Engineer: The target is a DUF7693 domain-containing protein from Pseudomonas, and the binder is a helical minibinder of 77 residues.

Target sequence: MSEQMPLSAREVYQVLKDVAQGVRQLVVLSVCKTDLLTIRAEIDGWQLTLRNEEGSPLCCEYCMAPDGREGSLQHWHRCGTDPAAFLSGWEHSQLERALKNL

Starting binder: SRRAIRRLFRAKLREFIAALEAAIKQPGATENHLFDVQDDLMEELSRKHPKVLSPRNVHMIVETFKVFSAMLERQNQ

Predicted starting complex, target first:
């Protein structure tokens, strides 16, 4: 039986892109009370930890797929970069709007 | 040396750009085809030339990918 592959940045990027384009809906589950920059969110059973720091692009630090596969910056940085870095400026703006509407 | 690293990165970036150009010209090209090109570059650099993968150079790779992804989207409209 093969080892379960870690969740790829490409997969998470596609989920975030779908939210930015209005295809999927994002729900904010919590915001870190101490720094107000770390957001836990859910998209169709995908669980994400996002960092929304003013003056910096939105960053996805962690994600768990509905099937239980997980990914984090430690893994994604070894293979490239965080999933949100691939989003266009417009897509970033759409996600930021979605986060504020909650 | 820093000069040698910059020279190597520029050569790899040119190869990457050429591969992306070829990929978007294929019939039925998708963004996954562009990701496959980038993944091949990242694997090679990580294994053979890890010092090339500074944050600045990774940023340039990502931004280059995004240019071609946008071109592909316009092409497919």
């Amino acid at each position: 039986m093969s080892e379960q592959m870690p969740l790829s940045a490409r997969e998470v990027y596609q989920v975030l892109k779908d939210v930015a384009q209005g295809v999927r809906q994002l729900v904010v589950l919590s915001v870190c009370k101490t720094d107000l920059l770390t957001i836990r969110a859910e998209i169709d059973g995908w669980q994400l930890t996002l960092r929304n720091e003013e003056g910096s692009p939105l960053c996805c630090e962690y994600c768990m797929a509905p099937d239980g596969r997980e990914g984090s910056l430690q893994h994604w940085h070894r293979c490239g970069t965080d999933p949100a870095a691939f989003l266009s400026g417009w897509e970033h703006s759409q996600l930021e709007r979605a986060l504020k509407n909650l | 040396s820093r000069r040698a690293i910059r020279r190597l990165f520029r050569a790899k970036l040119r190869e990457f750009i050429a591969a992306l150009e070829a990929a978007i010209k294929q019939p039925g090209a998708t963004e996954n085809h562009l990701f496959d090109v980038q993944d091949d570059l990242m694997e090679e650099l990580s294994r053979k030339h890890p010092k090339v993968l500074s944050p600045r150079n990774v940023h340039m790779i990502v931004e280059t990918f995004k240019v071609f992804s946008a071109m592909l989207e316009r092409q497919n409209q």

Where do they meet?

Analyst: The site includes the target's helical residues R10, Y13, Q14, K17, A85 and F86, and its loop residues C79, G80, T81 and L87. Binder helices 2 and 3 lie against it. All structures and outcomes here are computed predictions, not experimental measurements.

Engineer: Each variant builds on the best design so far, and its substitutions are kept only if it ranks better. What does A11→L/P55→R do?

Analyst: Binder A11 in helix 1 and P55 in helix 3 have no consistent contact with the target. The ranking is essentially unchanged. Neither replacement engages the target either, which probably explains why.

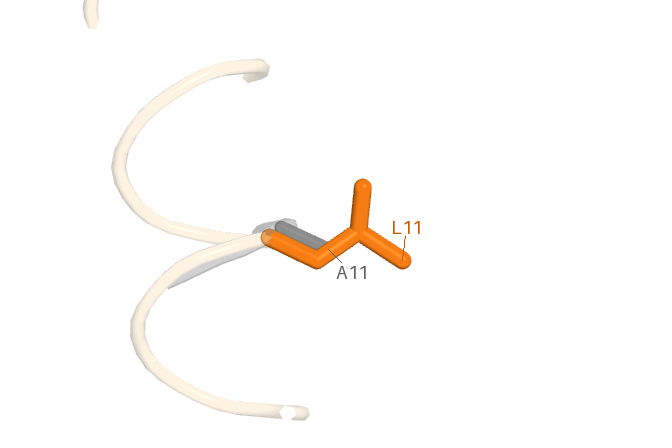
A11→L, with no target residue near enough to draw; close-ups show old side chains in gray, new ones in orange and target residues in blue. Here and below, any dashes link polar atoms that lie close in one sampled model; some don't hold up in repeat predictions, and the text doesn't count them.

Engineer: What about M42→H/K66→L?

Analyst: M42 in helix 2 grazes target C79 and G80, while K66 in helix 3 rests on target F86 and hydrogen-bonds to the backbone of A85 and L87. The pair is predicted to impair binding severely, and no reliable bound arrangement emerges. Leucine cannot make lysine's side-chain hydrogen bonds, a plausible cause, though the histidine may contribute.

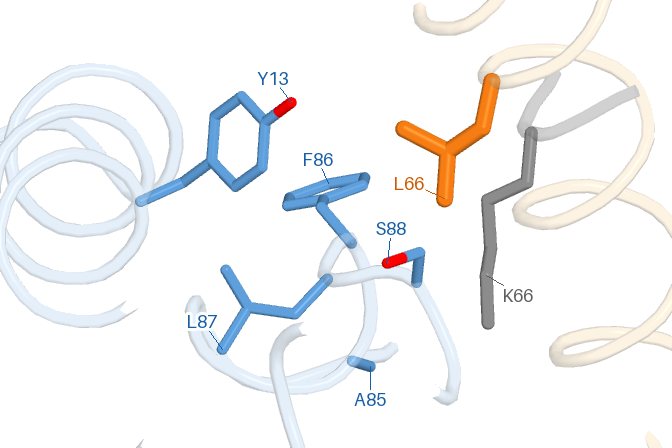
K66→L beside target Y13, A85, F86, L87 and S88.

Engineer: And D39→E?

Analyst: D39 in helix 2 forms a salt bridge with target R10. The substitution brings a large predicted gain and is carried forward. E39 keeps the bridge, and other binder residues gain contacts: the N32 backbone hydrogen-bonds to target R10, Q38 bonds to the backbone of target C79, and M42 settles against C79, although V62 loses target T81. The extra methylene may let the charges pair while helix 2 sits more comfortably.

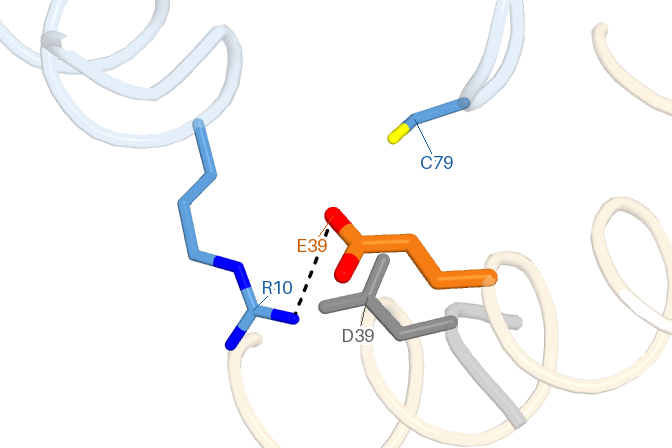
D39→E with target R10 and C79.

Engineer: How does E39→L/F65→Y fare?

Analyst: E39 pairs with target R10, and F65 in helix 3 lies against target F86. This variant ranks far worse, with no dependable placement. Leucine removes the charge and tyrosine adds a hydroxyl to a nonpolar contact, so either could be responsible.

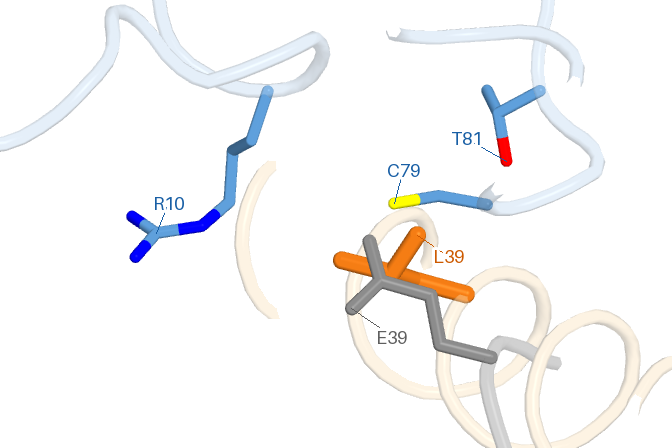
E39→L near target R10, C79 and T81.

Engineer: And E39→Q alone?

Analyst: This changes the same salt bridge to target R10, and it is computed to be strongly unfavorable. Q39 still hydrogen-bonds to R10, but the binder's N32 backbone no longer does. Since glutamine is about the size of glutamate, the negative charge appears to matter as well as the length.

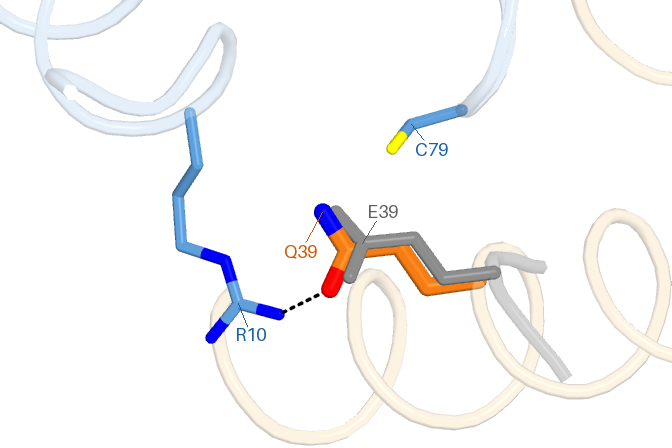
E39→Q with target R10 and C79.

Engineer: What happens with V58→N?

Analyst: V58 in helix 3 only brushes target G80. Predicted binding stays about level, so valine remains. N58 hydrogen-bonds to the G80 backbone, while binder M42 loses its contact there. The two may offset each other, or the new bond may merely replace one to water.

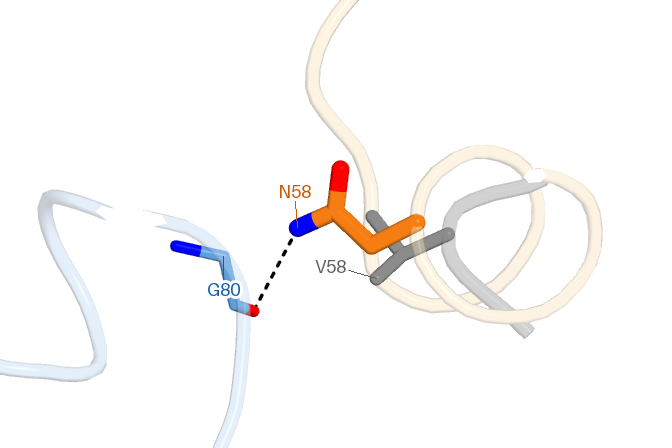
V58→N next to target G80.

Engineer: What about F35→M/E39→K?

Analyst: F35 in helix 2 nestles among target R10, Y13 and F86, and E39 bridges to R10. The result is a large predicted loss, leaving the binder's position uncertain. Lysine would likely repel the arginine, and methionine lacks the flat ring, but their effects cannot be separated.

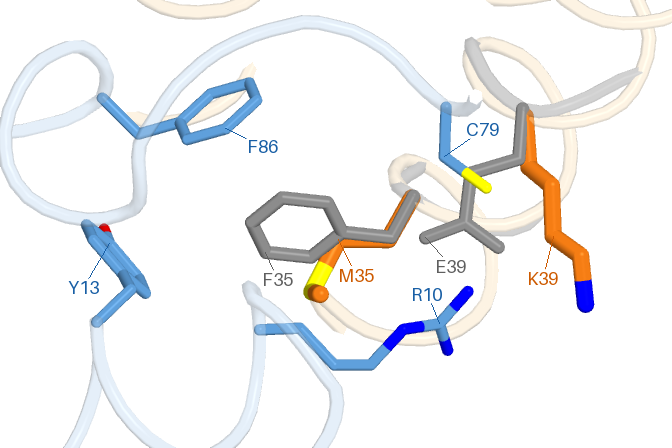
F35→M/E39→K laid onto the earlier design's pose, with target R10, Y13, C79 and F86.

Engineer: And Q38→I/V62→E?

Analyst: Q38 in helix 2 bonds to the target's C79 backbone and touches F86, while V62 in helix 3 sits against target A85 and F86. The variant ranks much worse. I38 keeps the F86 contact without the hydrogen bond, E62 touches and bonds to target T81, and binder K66 loses its bond to the target's L87 backbone. The lost bonds and a charge placed near a nonpolar patch may both be costly.

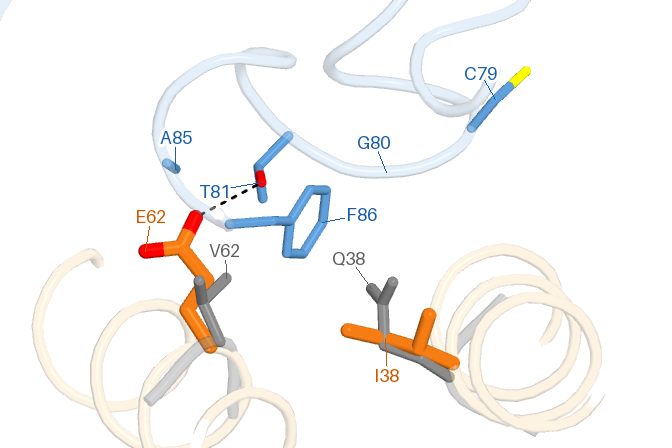
Q38→I/V62→E among target C79, G80, T81, A85 and F86.

Engineer: How does F35→L/M42→L compare?

Analyst: F35 contacts target R10, Y13 and F86, and M42 leans on target C79 and G80. The pair is predicted to impair binding. L35 trades F86 for target Q14, L42 only skims the loop, and binder Q38 loses its bond to C79. Binder E31 gains a salt bridge to target K17, and binder N32 a hydrogen bond to Q14. Helix 2 seems to shift its contacts away from F86 and the loop, without enough in return.

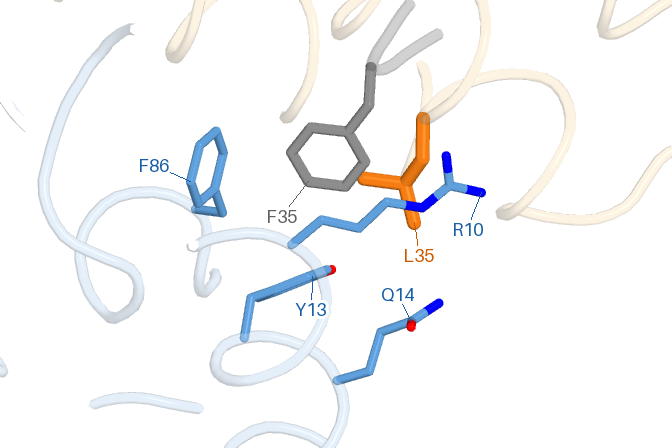
F35→L with target R10, Y13, Q14 and F86.

Engineer: What does D36→Q/F65→K do?

Analyst: D36 in helix 2 makes another salt bridge to target R10, and F65 meets target F86. The combination is computed to be highly unfavorable and yields no trustworthy complex. Neutralizing the acid and replacing a ring with a charged chain could each undermine part of the interface.

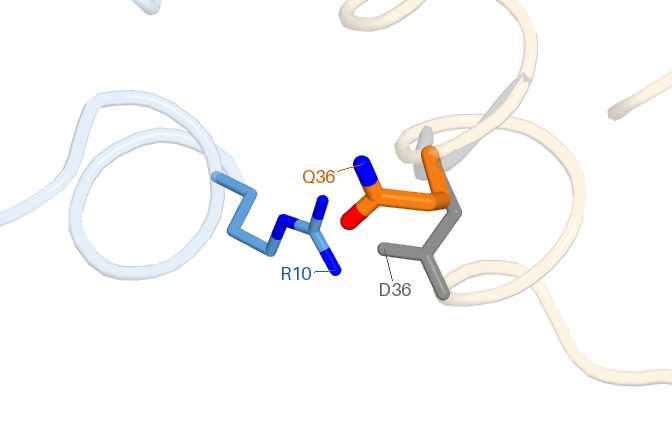
D36→Q superimposed on the earlier design's pose, with target R10.

Engineer: And H33→Q/M42→I?

Analyst: H33 in helix 2 has no lasting target contact, while M42 lies along target C79 and G80. The variant ranks about the same and is not kept. Q33 stays out of the interface, and I42 touches both loop residues plus target R78. That suggests methionine is not the only hydrophobic side chain that fits there.

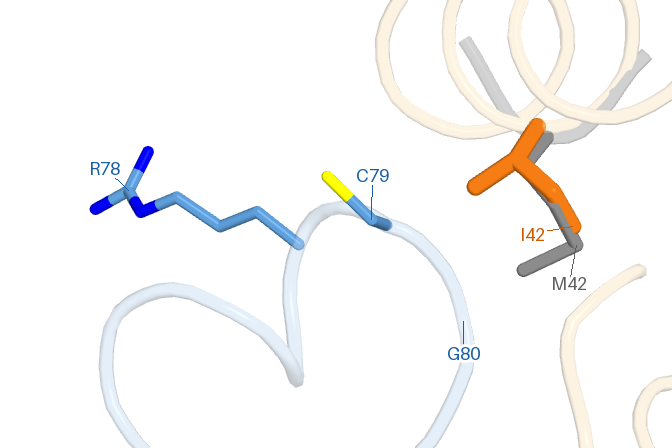
M42→I beside target R78, C79 and G80.

Engineer: What about N32→F/V62→N?

Analyst: N32 in helix 2 hydrogen-bonds to target R10 through both backbone and side chain, and V62 touches target A85 and F86. The predicted loss is large, with no clear docking arrangement. Phenylalanine cannot supply the side-chain bond, and asparagine makes a nonpolar contact polar, so both are suspects.

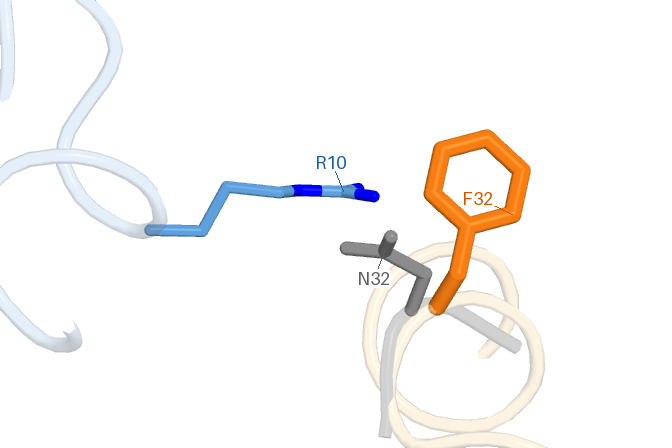
N32→F laid onto the earlier design's pose, with target R10.

Engineer: How about M42→L/V62→L?

Analyst: M42 covers target C79 and G80, and V62 abuts target A85 and F86. This ranks far worse, and there are no reliable contacts to explain it. Both positions remain hydrophobic, so side-chain shape may be the problem.

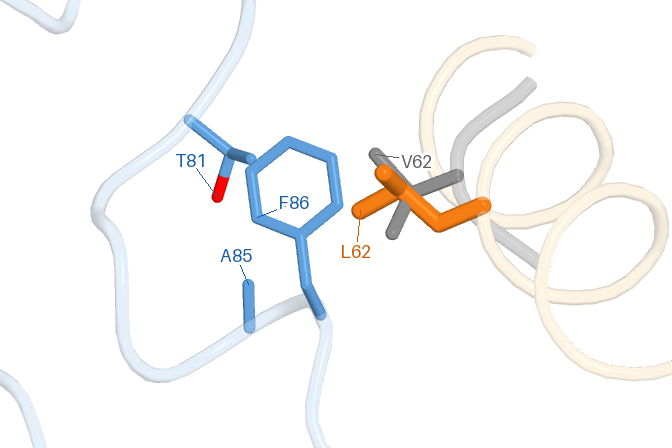
V62→L with target T81, A85 and F86.

Engineer: And D36→V/F65→D?

Analyst: D36 pairs with target R10, and F65 with target F86. These substitutions are predicted to impair binding greatly, and the binder cannot be placed with confidence. As with the earlier pair here, the acid at 36 and the ring at 65 disappear together, so it remains unclear which matters more.

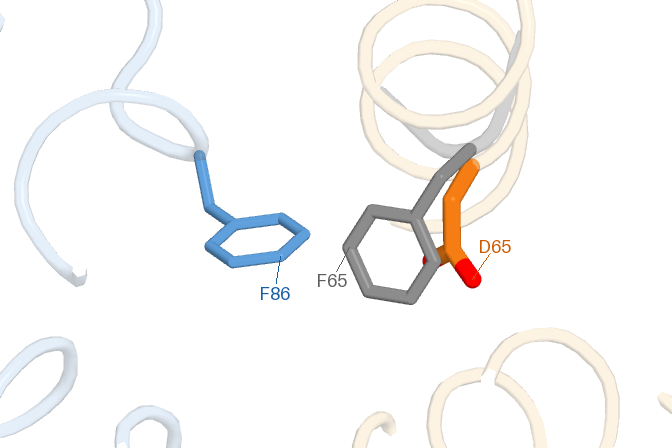
F65→D overlaid on the earlier design's pose, with target F86.

Engineer: What comes of F35→E/V62→I?

Analyst: F35 spans target R10, Y13 and F86, while V62 meets target A85 and F86. The variant is computed to be very unfavorable, without a credible bound structure. Although glutamate could attract R10, it probably cannot replace a ring between aromatic neighbors. Isoleucine's added bulk may also interfere.

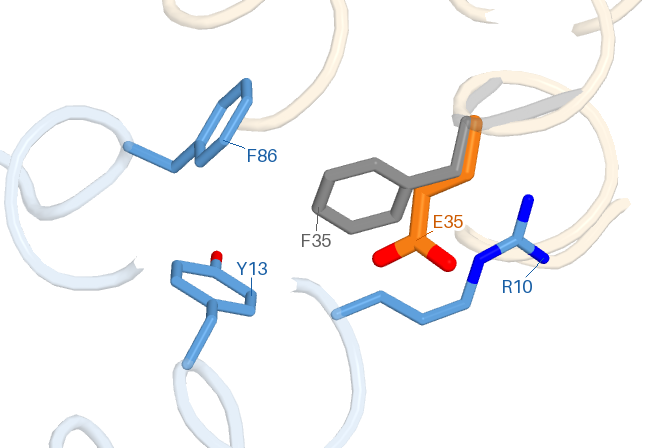
F35→E laid onto the earlier design's pose, with target R10, Y13 and F86.

Engineer: And N32→T/E73→D?

Analyst: N32 hydrogen-bonds to target R10. E73 in helix 3 forms a salt bridge with target K17, close to the target's like-charged E91. This variant ranks worse. T32 hardly reaches R10, and D73 has no stable target contact. Both replacements hold their polar groups closer to the backbone, so insufficient reach is a likely reason.

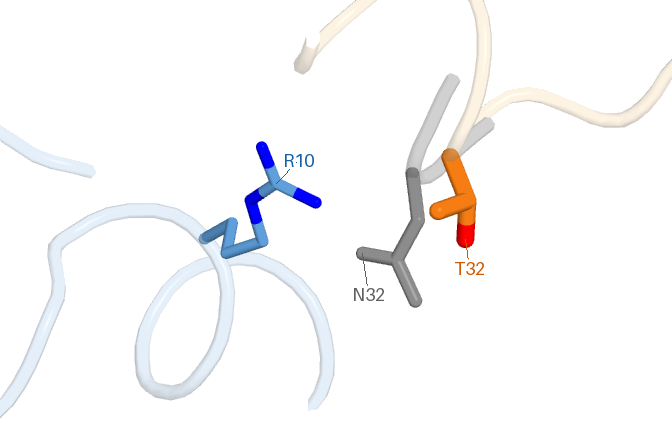
N32→T beside target R10.

Engineer: What does E31→L/E39→Y do?

Analyst: E31 in helix 2 touches and hydrogen-bonds to target Y13, and E39 bridges to target R10. There is a large predicted loss, with no convincing binding mode. It fits the other variants that remove the acid at 39, though losing the bond to Y13 could add to it.

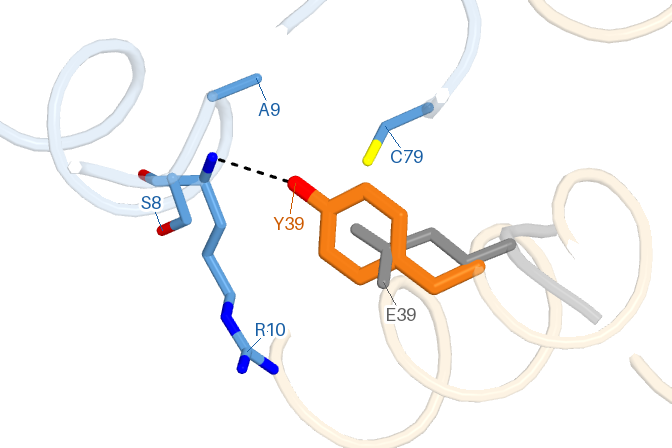
E39→Y near target S8, A9, R10 and C79.

Engineer: What about Q38→Y/P55→R?

Analyst: Q38 bonds to the target's C79 backbone and touches F86, while P55 has no regular partner on the target. The pair is predicted to improve binding, and both substitutions are carried forward. Y38 rests on F86 without the C79 bond, and R55 makes no steady contact. Binder N32 gains a hydrogen bond to target Q14, binder V62 regains target T81, and binder M42 loses target G80. Aromatic packing by Y38 is the likelier cause, since P55→R appeared earlier in a neutral pair, but no variant isolates it.

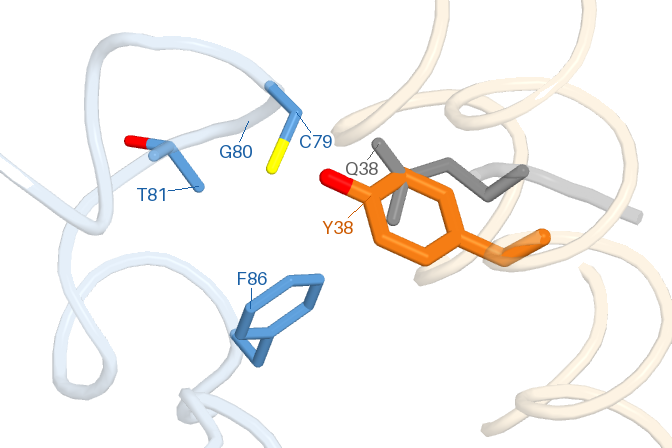
Q38→Y with target C79, G80, T81 and F86.

Engineer: And N32→W/F35→V?

Analyst: N32 now hydrogen-bonds to target R10 and Q14, and F35 still sits among target R10, Y13 and F86. The variant ranks far worse than the best design so far, and its placement is unresolved. Tryptophan may crowd a polar spot, while valine probably leaves much of the ring's space empty.

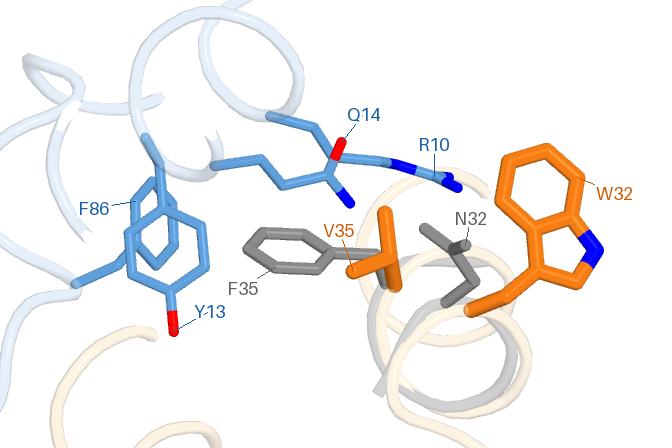
N32→W/F35→V laid onto the earlier design's pose, with target R10, Y13, Q14 and F86.

Engineer: Which design is best overall?

Analyst: The one carrying Q38→Y/D39→E/P55→R. It ranks far better than the starting binder, and its interface is predicted with confidence.

Final binder: SRRAIRRLFRAKLREFIAALEAAIKQPGATENHLFDVYEDLMEELSRKHPKVLSRRNVHMIVETFKVFSAMLERQNQ

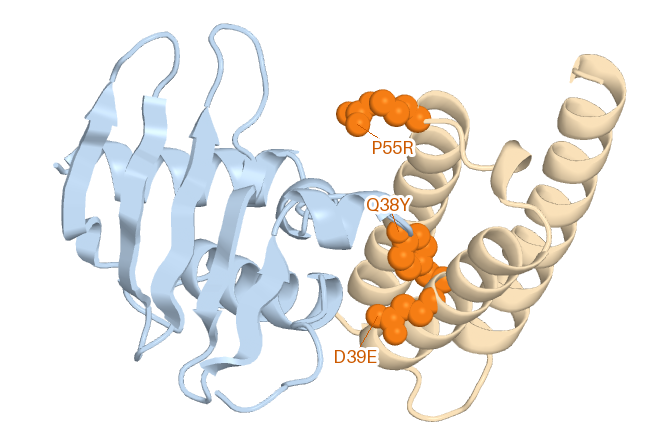
The whole final complex, with the target in pale blue, the binder in pale orange and side chains that differ from the start as orange spheres.

Engineer: What does this target want from a binder?

Analyst: The predictions favor acidic and polar partners around target R10. The clearest evidence is for glutamate at binder position 39, which ranks far above both the shorter aspartate and the neutral glutamine. Binder D36 adds another salt bridge, and N32 supplies hydrogen bonds.

Around target F86, they favor aromatic binder residues at 35, 38 and 65, a compact valine at 62, and a lysine at 66 that reaches the target backbone. At the edges, binder E31 meets target Y13, binder E73 meets target K17, and methionine or isoleucine at 42 lies against target C79. These preferences rest on paired substitutions, so each is less certain.

The predictions argue against removing the acids near R10, replacing the ring at 35, or putting new charges into the nonpolar contacts around F86. Even conservative swaps can bring a predicted loss, and an extra hydrogen bond at the edge need not bring a predicted gain.